# Side-chain swaps in a minibinder for 6-carboxy-5,6,7,8-tetrahydropterin synthase

The target was 6-carboxy-5,6,7,8-tetrahydropterin synthase from Bacteroidota.

Target sequence: MIQITRRETFNAAHRLFNPKWSEEKNYEVFGPCSKVHGHNWELFVTVIGEVAEDTGFVVDLKALSRTMREEVISKVDHTYLNEDVAFLAGKLPTTENFAIAIWDILKPAIKQKHGVDLYKIKLTETANHYVEYFGH

Starting binder sequence: GESKMERLKRELAEYIRKQYKENGKSYKEQFGFVMEFLDENAGFSDPESEDAEYAYELLKFFKKLYKKLEAEQ

All structures and outcomes here came from a structure prediction model, and none was tested experimentally.

## Y56V

The first variant, Y56V in the binder's third helix, was strongly disfavored by the calculation relative to the starting design. The tyrosine had rested against target R15 and V36, and with valine the model could no longer place the binder reliably. Valine is shorter and branches close to the backbone, but the contacts did not reveal why it cost so much.

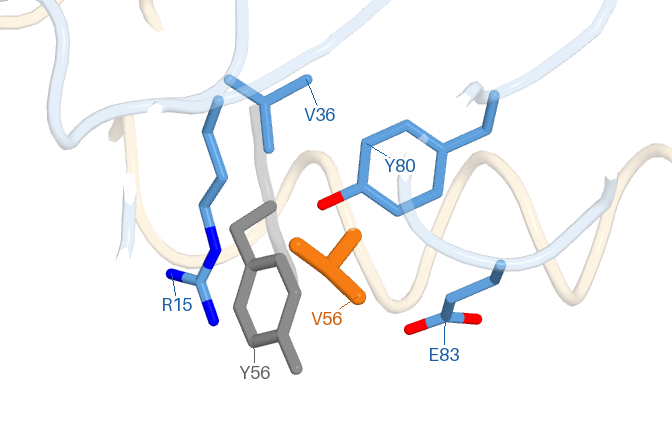
Y56V near target R15, V36, Y80 and E83, with the old side chain in gray, the new one in orange and target residues in blue. Dashes in these pictures mark polar contacts in a single prediction; the text counts only contacts that most of the models share.

## F31I and E53L

Swapping F31I and E53L together was predicted to diminish binding. F31, in the second helix, had nestled among target A13, H78, T79 and Y80, while E53, in the third, only grazed target K35. The variant's binding geometry was uncertain. Isoleucine may have been a poor substitute for a broad, flat ring, although the loss of charge at 53 could also have mattered.

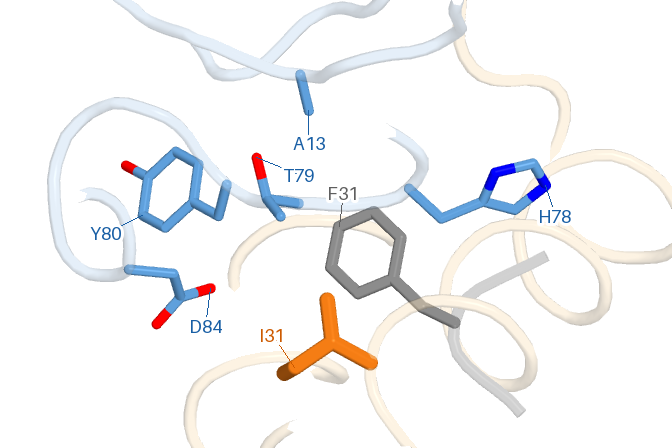
F31I beside target A13, H78, T79, Y80 and D84.

## L59N and K63Y

With L59N and K63Y in the third helix, the binder was much less likely to bind, by the model. L59 had leaned on target Y80, and K63 had formed salt bridges with target E83 and D84. No dependable pose emerged. The swaps removed both a nonpolar contact and a complementary charge, and either loss could have been responsible.

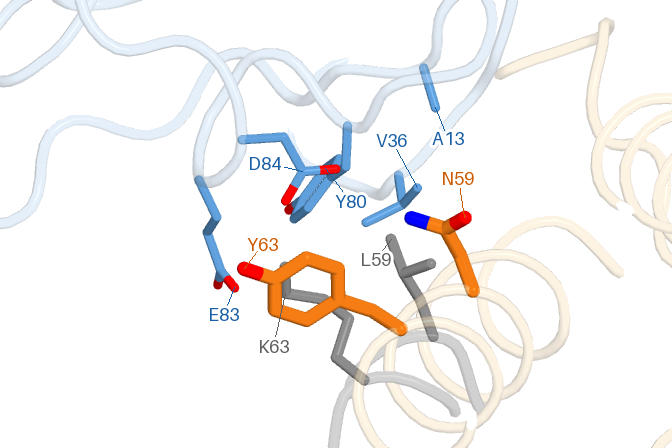
L59N and K63Y with target A13, V36, Y80, E83 and D84.

## Y27N and F31T

The second-helix pair Y27N and F31T was computed to be highly unfavorable. Y27 had lain against target D84 and hydrogen-bonded to it, next to the patch covered by F31. With both rings replaced by small polar side chains, the model found no convincing placement. Lost reach and lost nonpolar surface were plausible causes, though the two swaps could not be judged separately.

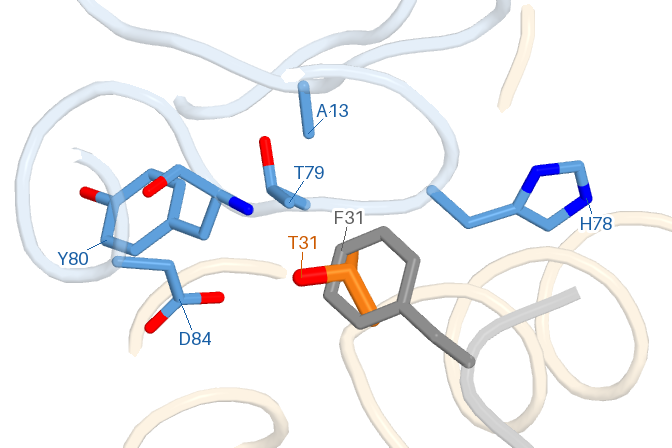
F31T, with the variant overlaid on the earlier design's pose, near target A13, H78, T79, Y80 and D84.

## Y56D and L59G

Combining Y56D with L59G was predicted to diminish binding sharply. The original residues had covered target R15, V36 and Y80, and the variant had no well-defined position on the target. Aspartate might have been expected to suit R15, but it also brought a charge near nonpolar V36, while glycine left no side chain to meet Y80. Either change may have hurt.

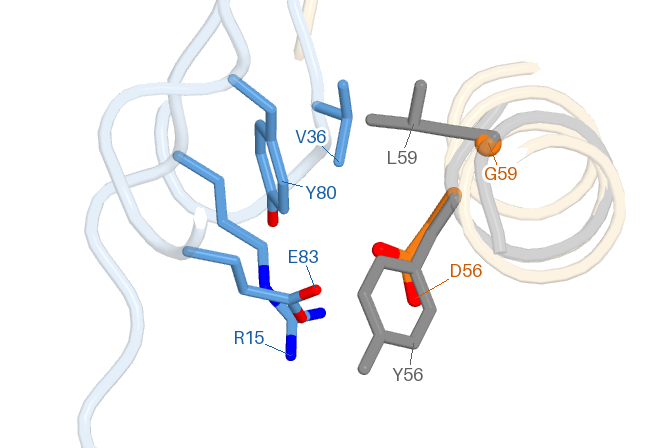
Y56D and L59G, superimposed on the earlier design's pose, with target R15, V36, Y80 and E83.

## K28Q and S45N

The calculation favored K28Q with S45N, and this variant replaced the starting design as the running best. In the second helix, Q28 kept the lysine's hydrogen bonds to the backbone of target S74 and D77 and its contact with H78, and it also reached T79. In the following loop, S45 had made no lasting target contact, whereas N45 hydrogen-bonded to the backbone of target G38.

Side-chain amides can both donate and accept hydrogen bonds, which makes them good partners for exposed backbone. Both swaps added something, so neither could take sole credit.

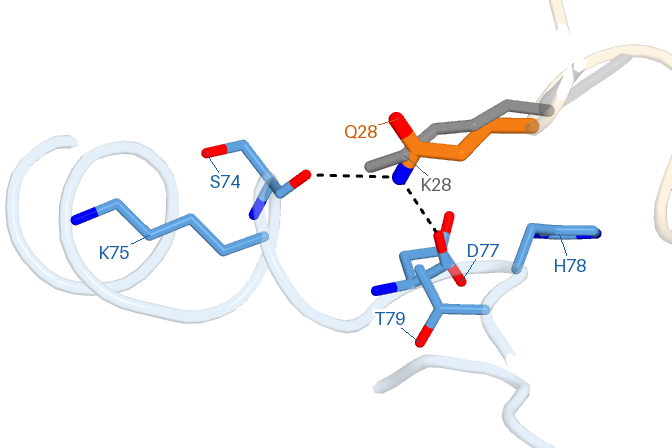
K28Q among target S74, K75, D77, H78 and T79.

## E53V and L59E

E53V plus L59E made binding far less likely in the model. In the running best, E53 had formed a salt bridge with target K35, though it also sat near the like charge of target E23. L59 had still rested on target Y80. The variant could not be docked with any certainty, perhaps because it gave up the salt bridge, put a carboxylate against an aromatic surface, or both.

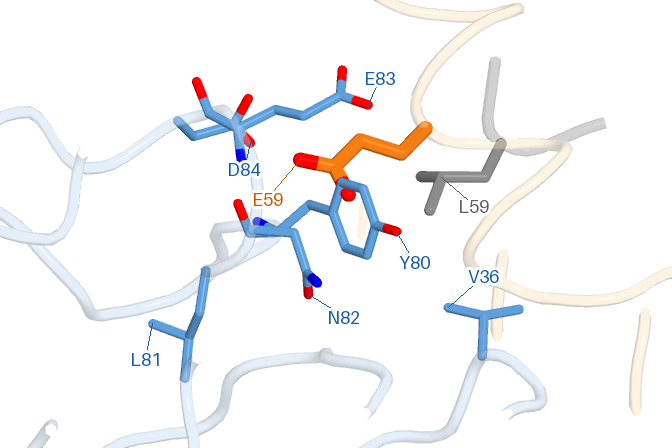
L59E, overlaid on the earlier design's pose, near target V36, Y80, L81, N82, E83 and D84.

## L59D

On its own, L59D was computed to be very unfavorable. The leucine's contact with target Y80 gave way to an unresolved binding mode. This single swap suggested that position 59 needed a nonpolar side chain, since burying aspartate against a ring would strip away its water without offering a countercharge. That reading also fitted the variants carrying asparagine, glycine or glutamate here.

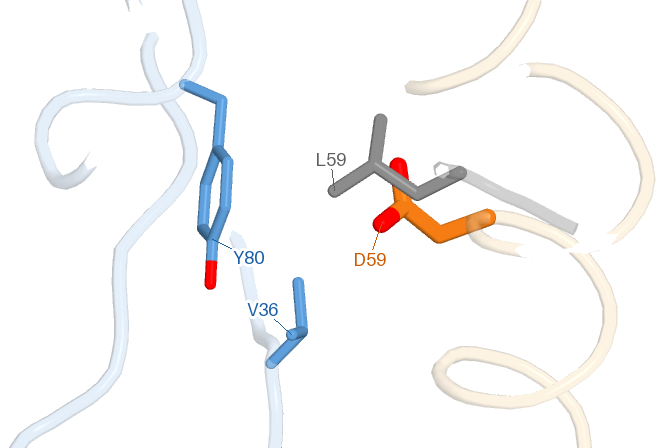
L59D facing target V36 and Y80.

## Y56L

Y56L left predicted binding about the same, and the running best was retained. In that design, Y56 had touched target R15 and hydrogen-bonded to it. Leucine lost the hydrogen bond but lay against both R15 and V36. Nonpolar contact may have made up the difference, and the aromatic ring was evidently dispensable in the model.

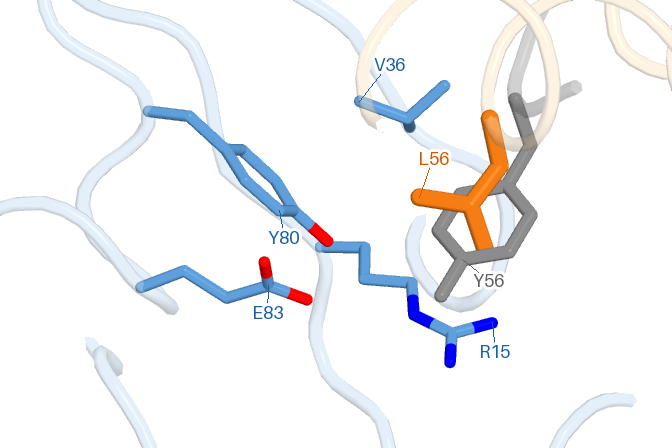
Y56L beside target R15, V36, Y80 and E83.

## F31Y and E48L

F31Y together with E48L was heavily disfavored by the calculation. F31 had been seated among target A13, H78, T79 and Y80, whereas loop residue E48 had only brushed target P32. The model gave no trustworthy arrangement of the variant complex. Position 31 had more contact to lose, but this pair alone could not assign the blame.

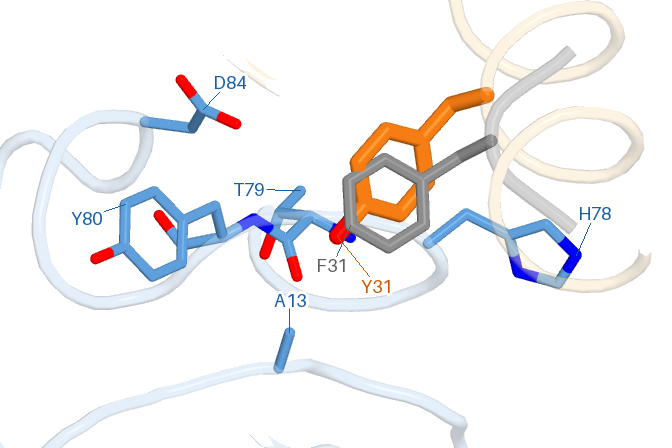
F31Y, from the double swap, with target A13, H78, T79, Y80 and D84.

## F31Y

F31Y alone was also predicted to diminish binding greatly, so E48L was not needed to produce such a drop. The binder again lacked a reliable pose, although tyrosine differs from phenylalanine by just a hydroxyl. The site around target A13, H78, T79 and Y80 may have had neither room nor a hydrogen-bond partner for that group. Along with the isoleucine and threonine variants, this pointed to a close fit for phenylalanine.

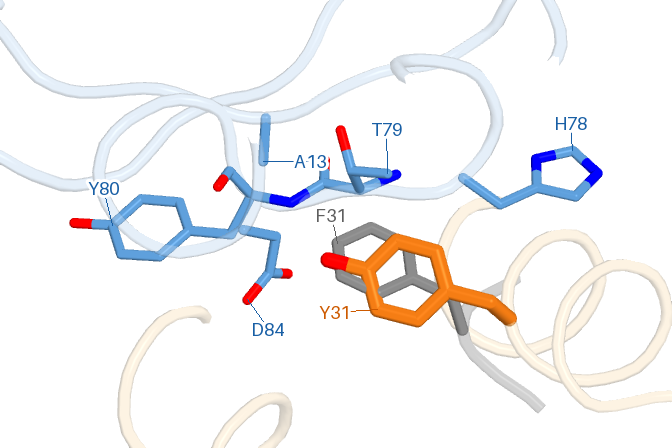
The single swap F31Y near target A13, H78, T79, Y80 and D84.

## A42V

A42V, at the end of the second helix, was predicted to boost binding and became part of the running best. Neither alanine nor valine made persistent contact with the target, so the contacts did not explain the gain. One possibility was that the larger side chain steadied the binder just ahead of the loop carrying F44.

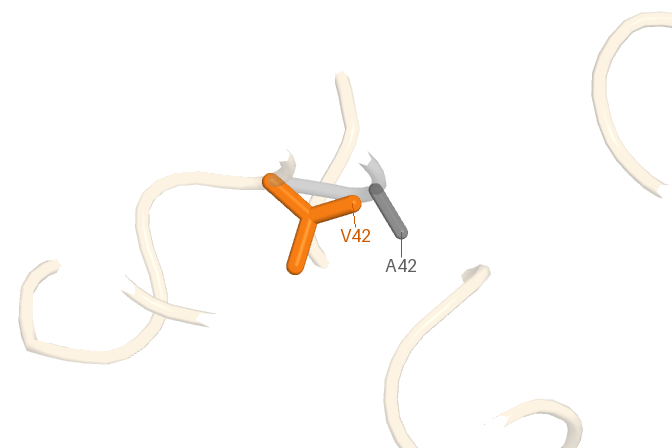
A42V, with no target residue close enough to be drawn.

## Y56G and K63R

The variant with Y56G and K63R was about as likely to bind as the running best, by the model, and was not carried forward. Y56 had touched target R15, V36 and Y80, while glycine only skimmed V36. R63 preserved the salt bridges to target E83 and D84, as expected of another long, positive side chain.

Position 56 could therefore lose its side chain, at least in this design and alongside R63. That argued against size alone as the explanation for the earlier valine result.

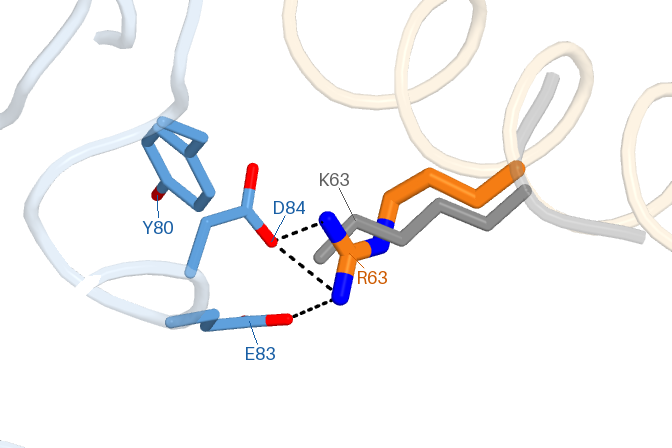
K63R next to target Y80, E83 and D84.

## M35K and K63R

Pairing M35K with K63R was computed to be markedly unfavorable. M35, in the second helix, had spread across target N11, A12 and H78, but lysine reached only N11. Binder F31 also lost its contact with target A13. Because R63 kept its salt bridges and had been tolerated in the previous variant, M35K was the likelier cause. A charged tip probably suited this patch poorly and unsettled the neighboring ring.

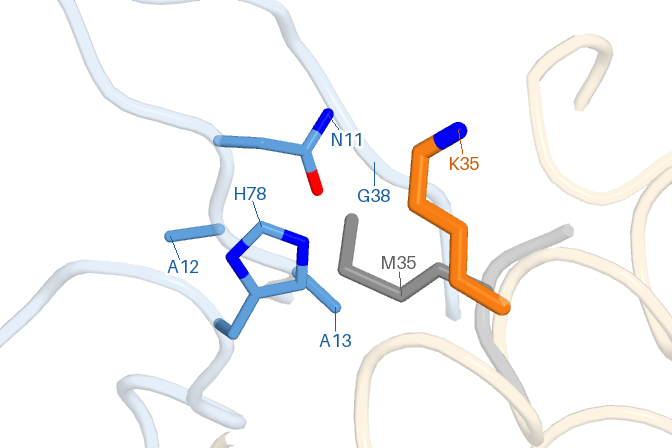
M35K with target N11, A12, A13, G38 and H78.

## Y27H

The calculation disfavored Y27H. Tyrosine had both lain against target D84 and hydrogen-bonded to it, whereas histidine made only glancing contact. Histidine can donate a hydrogen bond too, but its shorter side chain probably could not deliver the donor to the carboxylate.

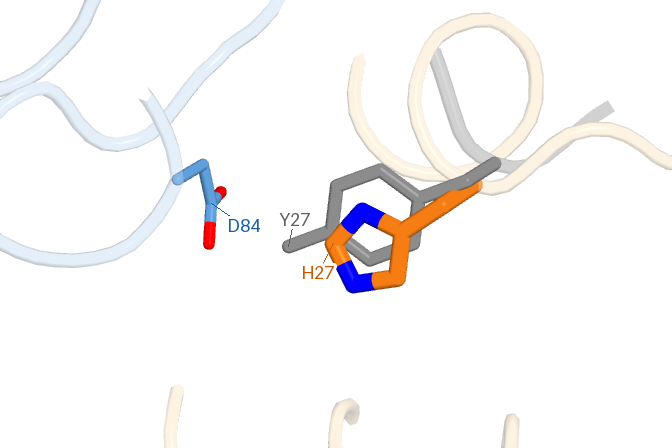
Y27H near target D84.

## V34F and Y56L

With V34F and Y56L, the binder was more likely to bind, by the model, and both swaps entered the running best. Position 34, in the second helix, had no sustained target contact before or after. L56 kept the tyrosine's contact with target V36 but not those with R15 and Y80, so the contacts at the swapped positions did not account for the gain.

Y56L had been neutral in an earlier design, which hinted that F34 helped, perhaps by filling space within the binder. However, V34F was never tried alone.

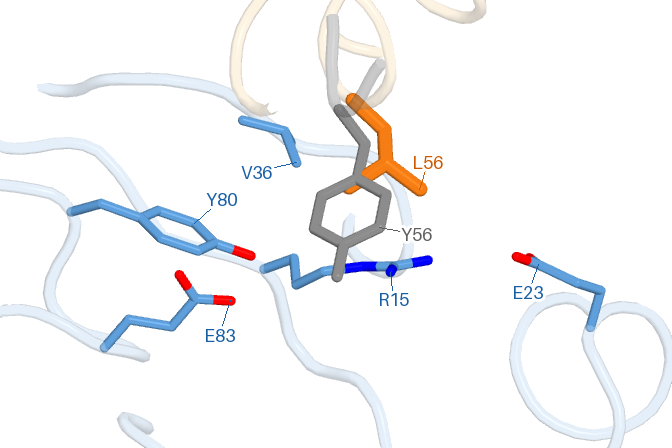
Y56L with target R15, E23, V36, Y80 and E83.

## F37Y and D39N

F37Y with D39N, both in the second helix, was predicted to diminish binding. Neither position engaged the target consistently in either design, leaving the result unexplained by contacts. The added hydroxyl or the lost negative charge may have disturbed the binder's own structure.

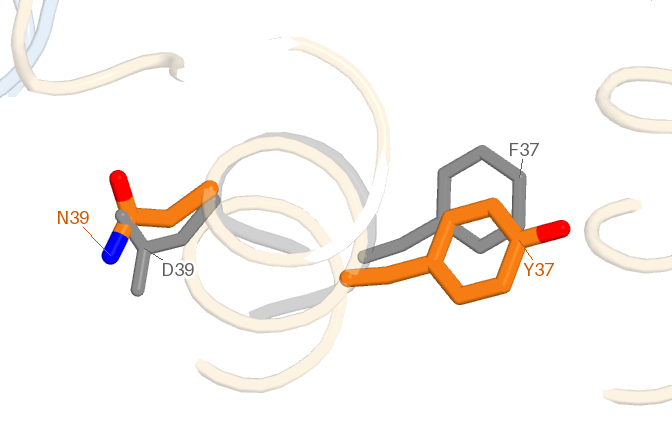
F37Y and D39N, with no target residue near enough to show.

## E14K and Q19E

The first-helix swaps E14K and Q19E were computed to be unfavorable. Old and new side chains alike made no regular contact with the target, so the interface offered no explanation. Rearranging the charges might have altered interactions within the binder.

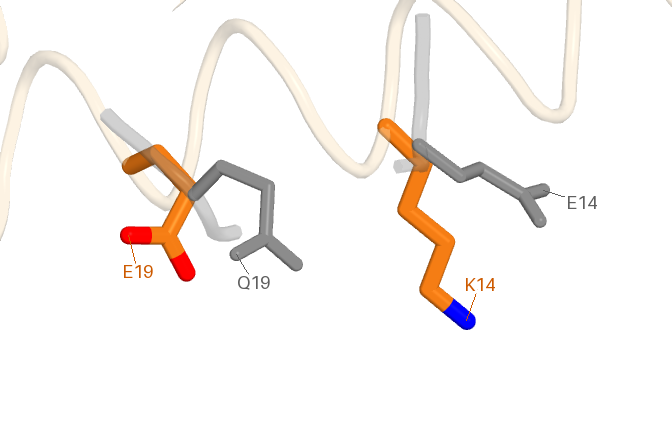
E14K and Q19E, with no target residue within drawing range.

## The resulting design

The best design overall was the one reached with V34F and Y56L, which also carried K28Q, S45N and A42V. It was predicted to be far more likely to bind than the starting design, and its interface was modelled with confidence.

Final binder sequence: GESKMERLKRELAEYIRKQYKENGKSYQEQFGFFMEFLDENVGFNDPESEDAEYALELLKFFKKLYKKLEAEQ

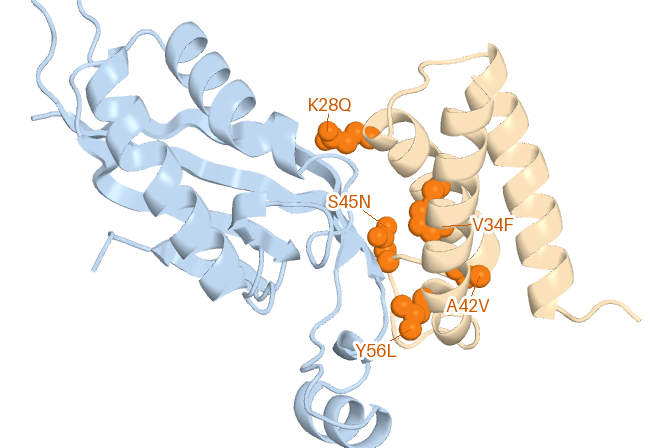
The whole final complex, with the target in pale blue, the binder in pale orange and the side chains that differ from the start as orange spheres.

## What this target wants from a binder

In the binder's second helix, the predictions favored phenylalanine at 31, set among target A13, H78, T79 and Y80, with methionine at 35 over target N11 and A12. Around them they favored hydrogen-bonding side chains with enough reach: tyrosine at 27 for target D84, and glutamine at 28 for the backbone of target S74 and D77. Glutamine arrived together with N45, whose hydrogen bond to target G38 was not among the final design's contacts.

In the loop, binder F44 lay against target A13, V36, H37 and G38 and made a backbone hydrogen bond with G38. Binder P47 met target P32 and H37, and E48 also touched P32. F44 and P47 were never swapped, so their importance was inferred from structure alone.

In the third helix, the predictions favored leucine at 59 against target V36 and Y80, with binder A55 and L56 also covering V36. Position 56 was more permissive, accepting tyrosine, leucine and, alongside R63, glycine, though valine fared badly. A positive side chain at 63, lysine or arginine, maintained the salt bridges to target E83 and D84.

The calculations argued against replacing F31, even with tyrosine, against shortening Y27, and against polar or charged residues at 59. Lysine at 35 was probably harmful as well. Positions away from the target also deserved attention: the predictions favored valine at 42 and, together with L56, phenylalanine at 34, possibly because they supported the fold that presented the interface.